The target, a phage protein: MSDQKIDYFDGIRDHFSQLDTQIIEVPEWGLVGDKAIYCKPFNMLEKQKIFKGATNTDLIVLIDVIIEKALTKDGDKMFNATHILAFKTKADTNVIADVATKIMGTGNKDIEDNKKN

The starting binder, a nanobody of 122 residues: QVQLVESGGGSAQPGGSLRLSCAVSGSTSPPLIMGWFRQAPGKQRELVARIIPQIGDTNYADSVKGRFTISRDNGWNTVYLQSNSLKPEDSAVYYCNVLMQVRPGSPLGNYWGQGTQVTVSS

In silico complex, binder last:
Amino acid sequence: MSDQKIDYFDGIRDHFSQLDTQIIEVPEWGLVGDKAIYCKPFNMLEKQKIFKGATNTDLIVLIDVIIEKALTKDGDKMFNATHILAFKTKADTNVIADVATKIMGTGNKDIEDNKKN
Amino acid sequence: QVQLVESGGGSAQPGGSLRLSCAVSGSTSPPLIMGWFRQAPGKQRELVARIIPQIGDTNYADSVKGRFTISRDNGWNTVYLQSNSLKPEDSAVYYCNVLMQVRPGSPLGNYWGQGTQVTVSS
Repeated sequence: MSDQKIDYFDGIRDHFSQLDTQIIEVPEWGLVGDKAIYCKPFNMLEKQKIFKGATNTDLIVLIDVIIEKALTKDGDKMFNATHILAFKTKADTNVIADVATKIMGTGNKDIEDNKKN
Repeated sequence: QVQLVESGGGSAQPGGSLRLSCAVSGSTSPPLIMGWFRQAPGKQRELVARIIPQIGDTNYADSVKGRFTISRDNGWNTVYLQSNSLKPEDSAVYYCNVLMQVRPGSPLGNYWGQGTQVTVSS
């Protein structure tokens, strides 16, 4: 058996994996109990994918947040790109906004954009 | 730079009122979303109220409907939470929050105030 090399990234992975998974119930969509939305804190690639290039008038970003971050209890993506049109046309904007806002309020405060001030 | 400064917190008796304010510096355009969260000790931070400036839509947590009103000034530089008929369960740190692009070319960011304590006597 050869010696194992130290992986200095182990501590970084361990810290991130310990961050809480949040559970968001959406009774308006029947997403309660085991069917609730599960989400993990944003990582940098998710933030870049969702928010880079978005402006103060791009309400569609709220749908992108939901599609990217909403997981089932088993950790699978709950929605995908084929749902975008349905969200735009058949879902209550107030519920979309509330769900996306709750997802963005999930996670560790220390990662919030305010640190850039 | 973006700064959010909350004010108006403090102590109240049950049935009393407080008006929370959050000044948002450095922007002349409305944010995508403005709102208020609150967090009591040992509890998850919860959305209390928010407004979508582009369309004017508001919504509230069920626990505060009919008692709390979110509003803003004409320039969207200040967001308010008028908190009436206060109950002990409303005691929490209240945070204002905006989702906004600070300047052209910058990514959309999620910005928080530092929080203001609301304490309602039991």

The site of interest on the target is part helix and part loop. Its helices present the hydrophobic Phe51, Leu59, Val61, Leu62, Ala97 and Met104, along with the polar Thr93, Asn94, Asp98 and Thr101. A largely polar loop runs from Ala54 to Asp58, and Thr106 lies in another. Residues are numbered sequentially along each chain, with no antibody numbering scheme.

Every structure here is computed, and every verdict on binding is inferred from those structures without measurement. Each trial makes one or more swaps in the binder and compares the result with the incumbent, the best design so far. The starting nanobody, which the modelling cannot place on the target with confidence, is the first incumbent.

Trial 1 combines Gln54→Ile in CDR2 with Ser106→Ala in CDR3, and the predicted effect on binding is neutral. Both swaps exchange a polar side chain for a nonpolar one. In the variant's model, Ile54 rests against the target's Thr57, whose methyl group is a reasonable partner, while Ala106 only grazes the target's Ala54. These contacts bring no clear advantage, and neither swap is kept.

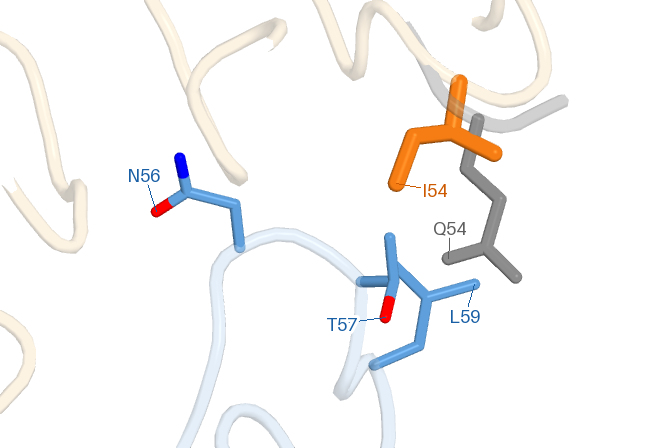
Gln54→Ile near the target's Asn56, Thr57 and Leu59, with the old side chain in gray, the new one in orange and target residues in blue. Each close-up shows one of several predicted models, with close polar atoms joined by dashes; the description keeps to bonds found in a majority of the models.

Trial 2 makes Leu32→Phe in CDR1, which is predicted to make binding weaker. The position stays hydrophobic, but a branched side chain becomes a larger, flat ring. Neither design has a reliable placement on the target, so no particular contact can be blamed. Leu32 stays.

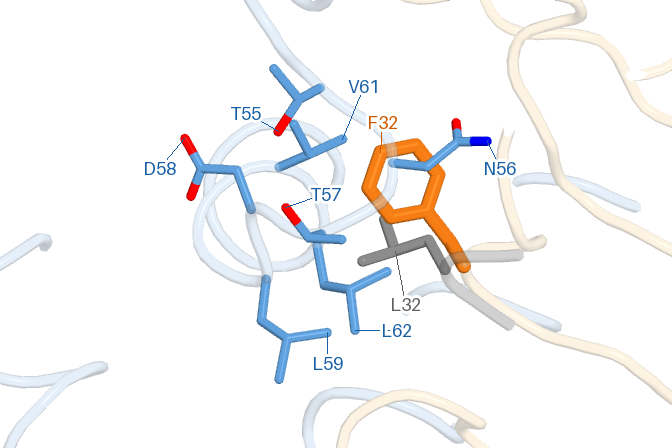
Leu32→Phe with the target's Thr55 to Leu59, Val61 and Leu62.

In trial 3, grafting Leu32→Lys and the CDR3 swap Leu108→Gly onto the incumbent loosens its predicted grip. One leucine gives way to a charged side chain and the other to none at all. The loss of hydrophobic surface may matter, but the binding mode remains unresolved and the two swaps cannot be judged apart.

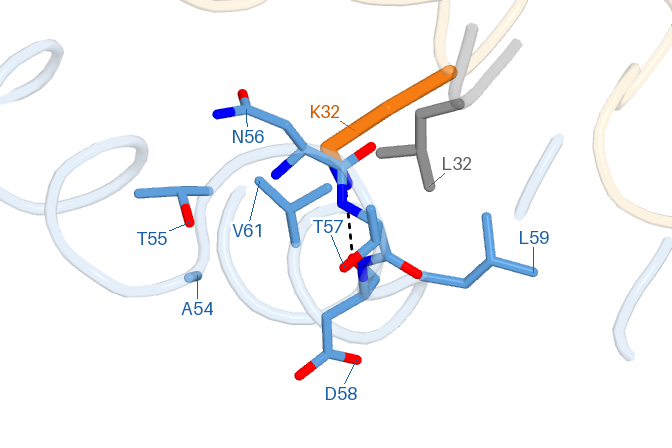
Leu32→Lys with the target's Ala54 to Leu59 and Val61.

Trial 4 pairs Asn59→Tyr in CDR2 with Ser106→Thr, and the variant shows essentially unchanged binding in the prediction. An added aromatic ring and an extra methyl group still leave the nanobody without a settled position, so there are no dependable contacts to interpret. The incumbent stands.

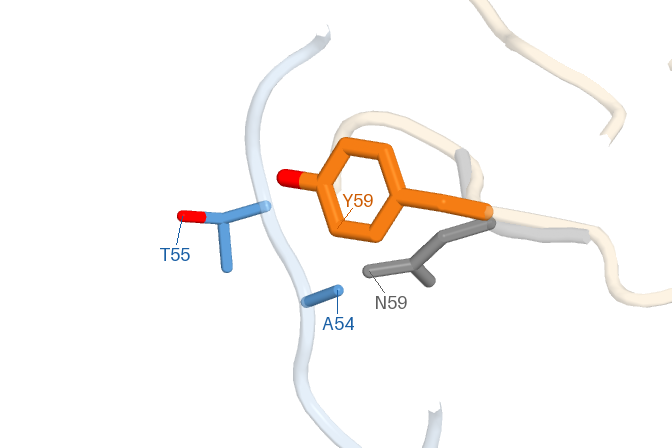
Asn59→Tyr near the target's Ala54 and Thr55, with the old binder laid onto the new pose.

Trial 5 makes Arg50→Asn and Asn59→Arg, both in CDR2, and the computed binding call is a loss. In effect an arginine moves from one position to another, preserving the net charge. Where that side chain sits therefore seems to matter, although the uncertain structures cannot show whether its removal or its arrival does the harm.

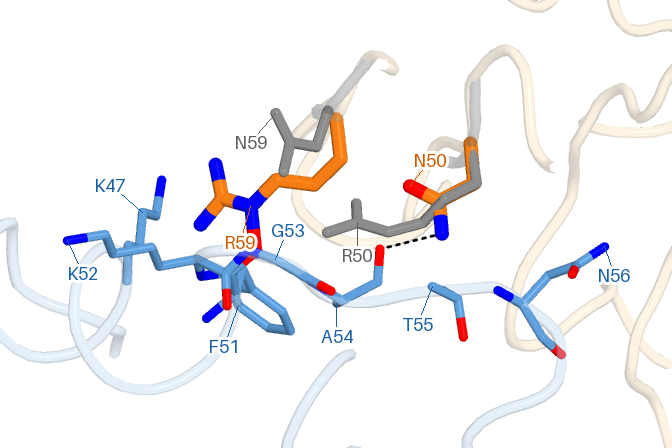
Asn59→Arg and Arg50→Asn with the target's Lys47 and Phe51 to Asn56, the old binder laid onto the new pose.

Trial 6 sets the Leu108→Trp variant against the incumbent, and its predicted binding is indistinguishable. The indole ring offers much more surface than leucine, yet the complex is still poorly defined. Bulk at this position is not enough to anchor the starting nanobody, and Leu108 is retained.

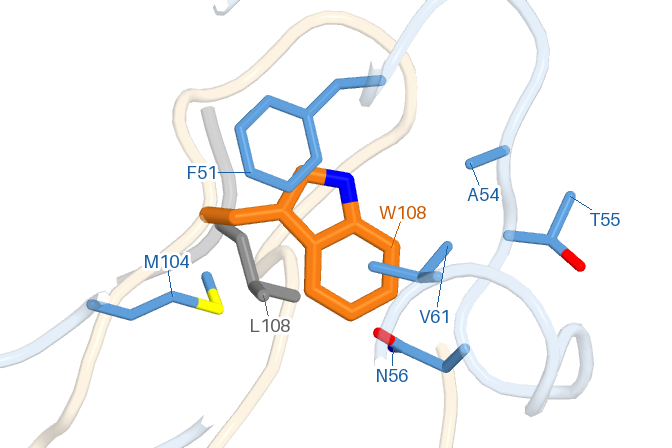
Leu108→Trp with the target's Phe51, Ala54, Thr55, Asn56, Val61 and Met104, the old binder laid onto the new pose.

Trial 7 joins Leu32→Phe to Thr58→Glu in CDR2, and the modelled effect on binding is detrimental. Again no trustworthy pose emerges. Since Phe32 is unfavorable by itself in trial 2, the result says little about the glutamate, except that it does not rescue the design.

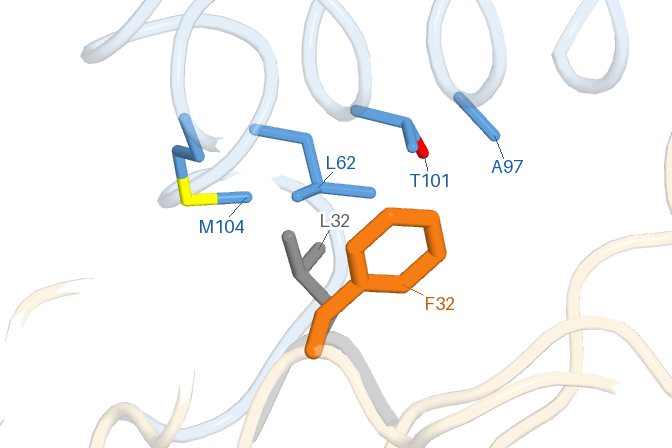
Leu32→Phe with the target's Leu62, Ala97, Thr101 and Met104, the old binder laid onto the new pose.

Trial 8 makes Asn110→Tyr in CDR3, which is predicted to make binding far stronger. The nanobody now takes up a defined position, with Tyr110 lying against the target's Met104. A flexible, sulfur-containing methionine is a good partner for an aromatic face, and the small amide of asparagine offers little comparable surface. This hydrophobic contact plausibly supplies an anchor that the starting design lacks. The Tyr110 design becomes the incumbent.

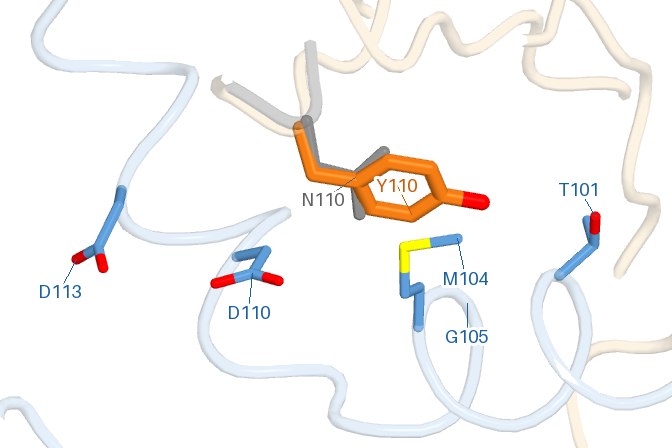
Asn110→Tyr with the target's Thr101, Met104, Gly105, Asp110 and Asp113.

In trial 9, grafting the CDR2 swap Asp57→Tyr onto the incumbent improves its predicted grip. The aspartate rests on the target's Asn94. The tyrosine instead lies along the target's Ala97 and Asp98 and forms hydrogen bonds to Asp98 and Thr101. Its ring can cover the helix surface while its hydroxyl serves polar neighbors, and the swap also removes a negative charge from the vicinity of an acidic residue.

The pose shifts as well. The binder's Arg50 gains packing and a hydrogen bond to the backbone at the target's Thr101, and the binder's Leu47 reaches the target's Thr106. In exchange, the binder's Leu32 and Ile33 leave the target's Leu62, and the binder's Phe37 leaves Thr101. The benefit may thus owe something to the whole rearrangement. Tyr57 is carried forward alongside Tyr110.

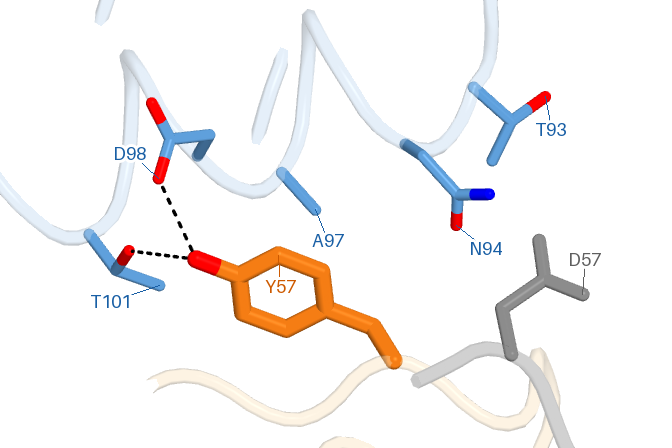
Asp57→Tyr with the target's Thr93, Asn94, Ala97, Asp98 and Thr101.

Trial 10 makes Gln101→Arg in CDR3, and the variant shows unchanged binding in the prediction. The glutamine lies against the target's Thr55, with a backbone hydrogen bond to Asn56. The arginine trades these for a salt bridge with the target's Asp58 and a hydrogen bond to the backbone of Gly53. Meanwhile the binder's Leu32 and Gln54 lose their hold on the target's Asn56, and its Arg50 loses the hydrogen bond to the target's Thr101. The new ion pair apparently just offsets what is surrendered, and Gln101 stays.

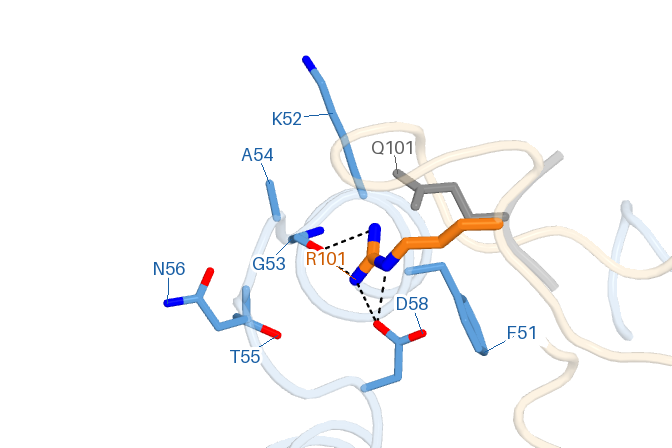
Gln101→Arg with the target's Phe51 to Asn56 and Asp58.

Trial 11 tests Ser106→Thr alone, and the computed binding call is no change. Serine and threonine both merely brush the target's Ala54, and the binder's Leu47 slips off the target's Thr106 at no evident cost. Together with trials 1 and 4, this suggests a peripheral position that is indifferent among small side chains. The swap is not adopted.

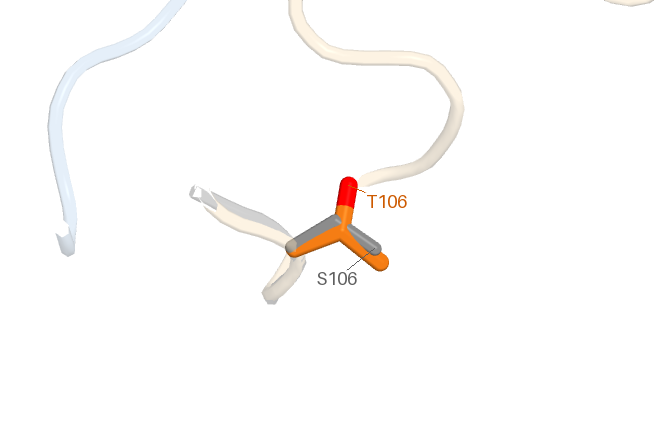
Ser106→Thr, with no target residue close enough to be drawn.

Trial 12 sets the Asn59→Asp variant against the incumbent, and its modelled binding is indistinguishable. The asparagine makes only glancing contact with the target's Asp98, and the aspartate puts a like charge close to it. The contact between the binder's Leu47 and the target's Thr106 also lapses. Repulsion might be expected to exact a penalty, but none appears, perhaps because water screens charges at the rim of an interface. Asn59 remains.

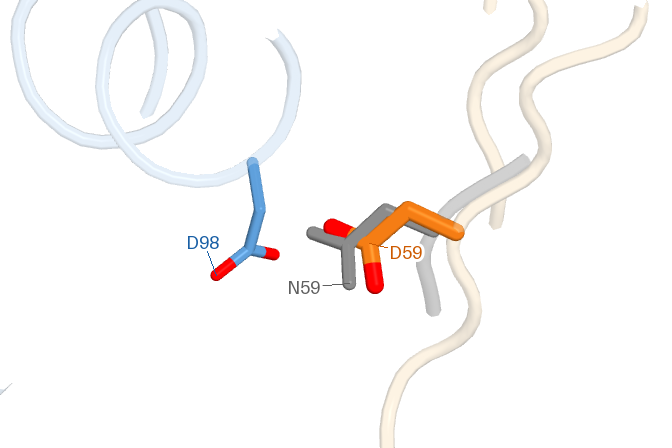
Asn59→Asp beside the target's Asp98.

Trial 13 combines Met100→Gly and Leu108→Phe in CDR3, and the predicted effect on binding is favorable. Position 100 hardly meets the target's Asn56 before or after. Phe108 covers the same target residues as the leucine, namely Phe51, Ala54, Thr55 and Val61, though a main-chain hydrogen bond with Phe51 disappears. The binder's Tyr110 gains contact with the target's Phe51 and gives up Ile111, while the binder's Leu32 and Leu47 lose the target's Asn56 and Thr106, respectively.

A cluster of aromatic rings around the target's Phe51 is a plausible source of the gain. Glycine may also let the loop settle differently, however, and neither swap is tested alone. Both enter the incumbent.

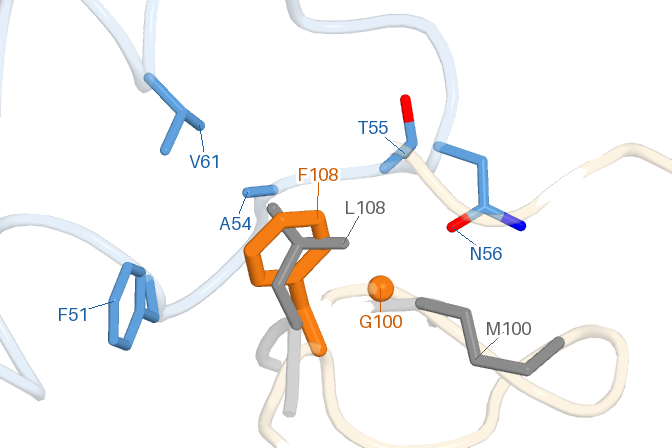
Leu108→Phe and Met100→Gly with the target's Phe51, Ala54, Thr55, Asn56 and Val61.

Trial 14 makes Tyr57→His, which is predicted to make binding far weaker. The histidine gives up the tyrosine's packing on the target's Ala97 and Asp98, along with the hydrogen bond to Asp98, and sits on Asn94 as the original aspartate does. Both shorter side chains seem to lack the reach that this helix rewards.

The pose also moves. The binder's Ile33 and Phe37 come away from the target's Met104 and Thr106. The binder's Leu32 exchanges the target's Val61 for Asp58 and Leu62, and its Pro30 gains a backbone hydrogen bond to the target's Asn56. Tyr57 is kept.

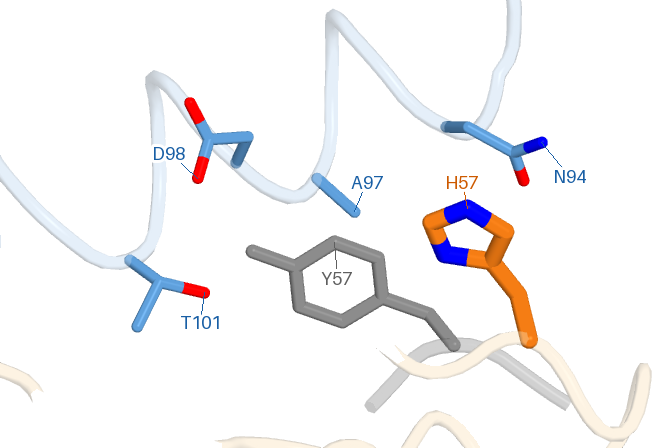
Tyr57→His with the target's Asn94, Ala97, Asp98 and Thr101.

In trial 15, grafting Ser29→Ala in CDR1 and Tyr111→Gln in CDR3 onto the incumbent leaves its predicted grip unchanged. Ser29 hydrogen-bonds to the target's Asn56, and alanine maintains a link through the backbone, so the hydroxyl appears dispensable. Tyr111 only skims the target's Asn117, and glutamine finds no lasting partner. The binder's Phe37 also loses the target's Thr106 without apparent consequence. Neither swap is taken up.

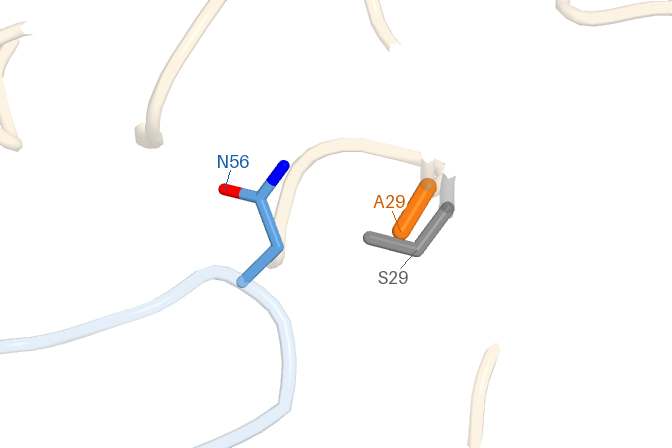
Ser29→Ala beside the target's Asn56.

Trial 16 pairs Ile55→Leu with Asn59→His in CDR2, and the variant shows greatly reduced binding in the prediction. Ile55 touches both Leu59 and Thr93 of the target, whereas leucine, branched one carbon farther out, keeps only Leu59. His59 gains packing and a hydrogen bond at the target's Asp98, yet the binder's Ile52 loses the target's Leu62.

Much of the pattern of trial 14 recurs: the binder's Ile33 and Phe37 leave the target's Met104 and Thr106, while its Pro30 and Leu32 make the same new contacts. Disturbing CDR2 seems to unsettle distant packing, though either swap could be responsible. The incumbent stands.

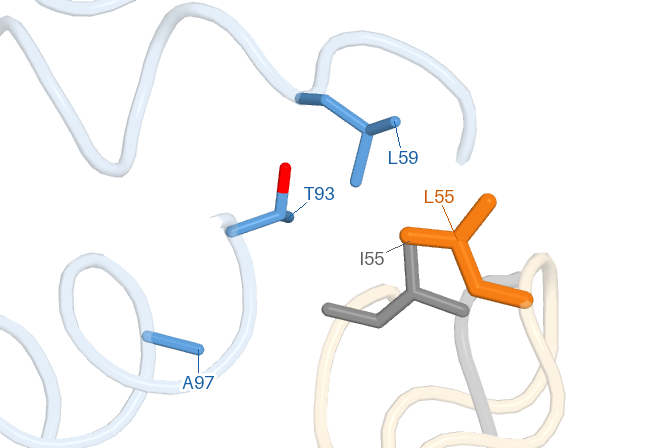
Ile55→Leu with the target's Leu59, Thr93 and Ala97.

The best design overall is that of trial 13, carrying Asp57→Tyr, Met100→Gly, Leu108→Phe and Asn110→Tyr. Its predicted binding is far better than that of the start, and its interface is modelled with moderate confidence.

Its sequence: QVQLVESGGGSAQPGGSLRLSCAVSGSTSPPLIMGWFRQAPGKQRELVARIIPQIGYTNYADSVKGRFTISRDNGWNTVYLQSNSLKPEDSAVYYCNVLGQVRPGSPFGYYWGQGTQVTVSS

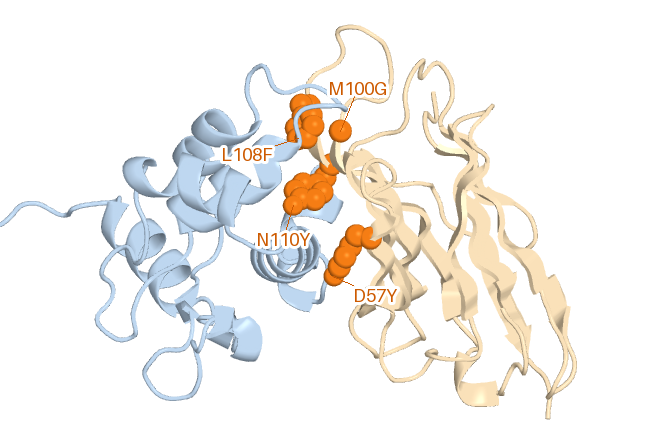
The final complex, with the target in pale blue, the binder in pale orange and the side chains that differ from the start as orange spheres.

For this target, the predictions favor hydrophobic cover over Phe51 and Met104. The clearest gain comes from tyrosine at binder position 110, which first meets the target's Met104 and ends on Phe51, in company with the binder's Leu99 and Phe108. Phenylalanine at 108 is supported only together with glycine at 100. They also favor tyrosine at binder position 57, long enough to lie on the target's Ala97 and hydrogen-bond to Asp98.

Around these anchors, the modelled interface uses the binder's aliphatic Leu32, Ile33, Ile52 and Ile55 against the target's Leu59, Val61, Leu62, Thr93, Ala97 and Met104. The binder's Ser29, Gln54 and Gln101 supply hydrogen bonds at the target's Asn56, and its Arg50 rests on the target's Thr101. Binder positions 29, 106 and 111 appear tolerant of the swaps tried.

The predictions weigh against histidine or aspartate at binder position 57, phenylalanine at 32, and the pairs Leu32→Lys with Leu108→Gly, Arg50→Asn with Asn59→Arg, and Ile55→Leu with Asn59→His. They offer no net reward for a new salt bridge or hydrogen bond when established contacts are lost along the way.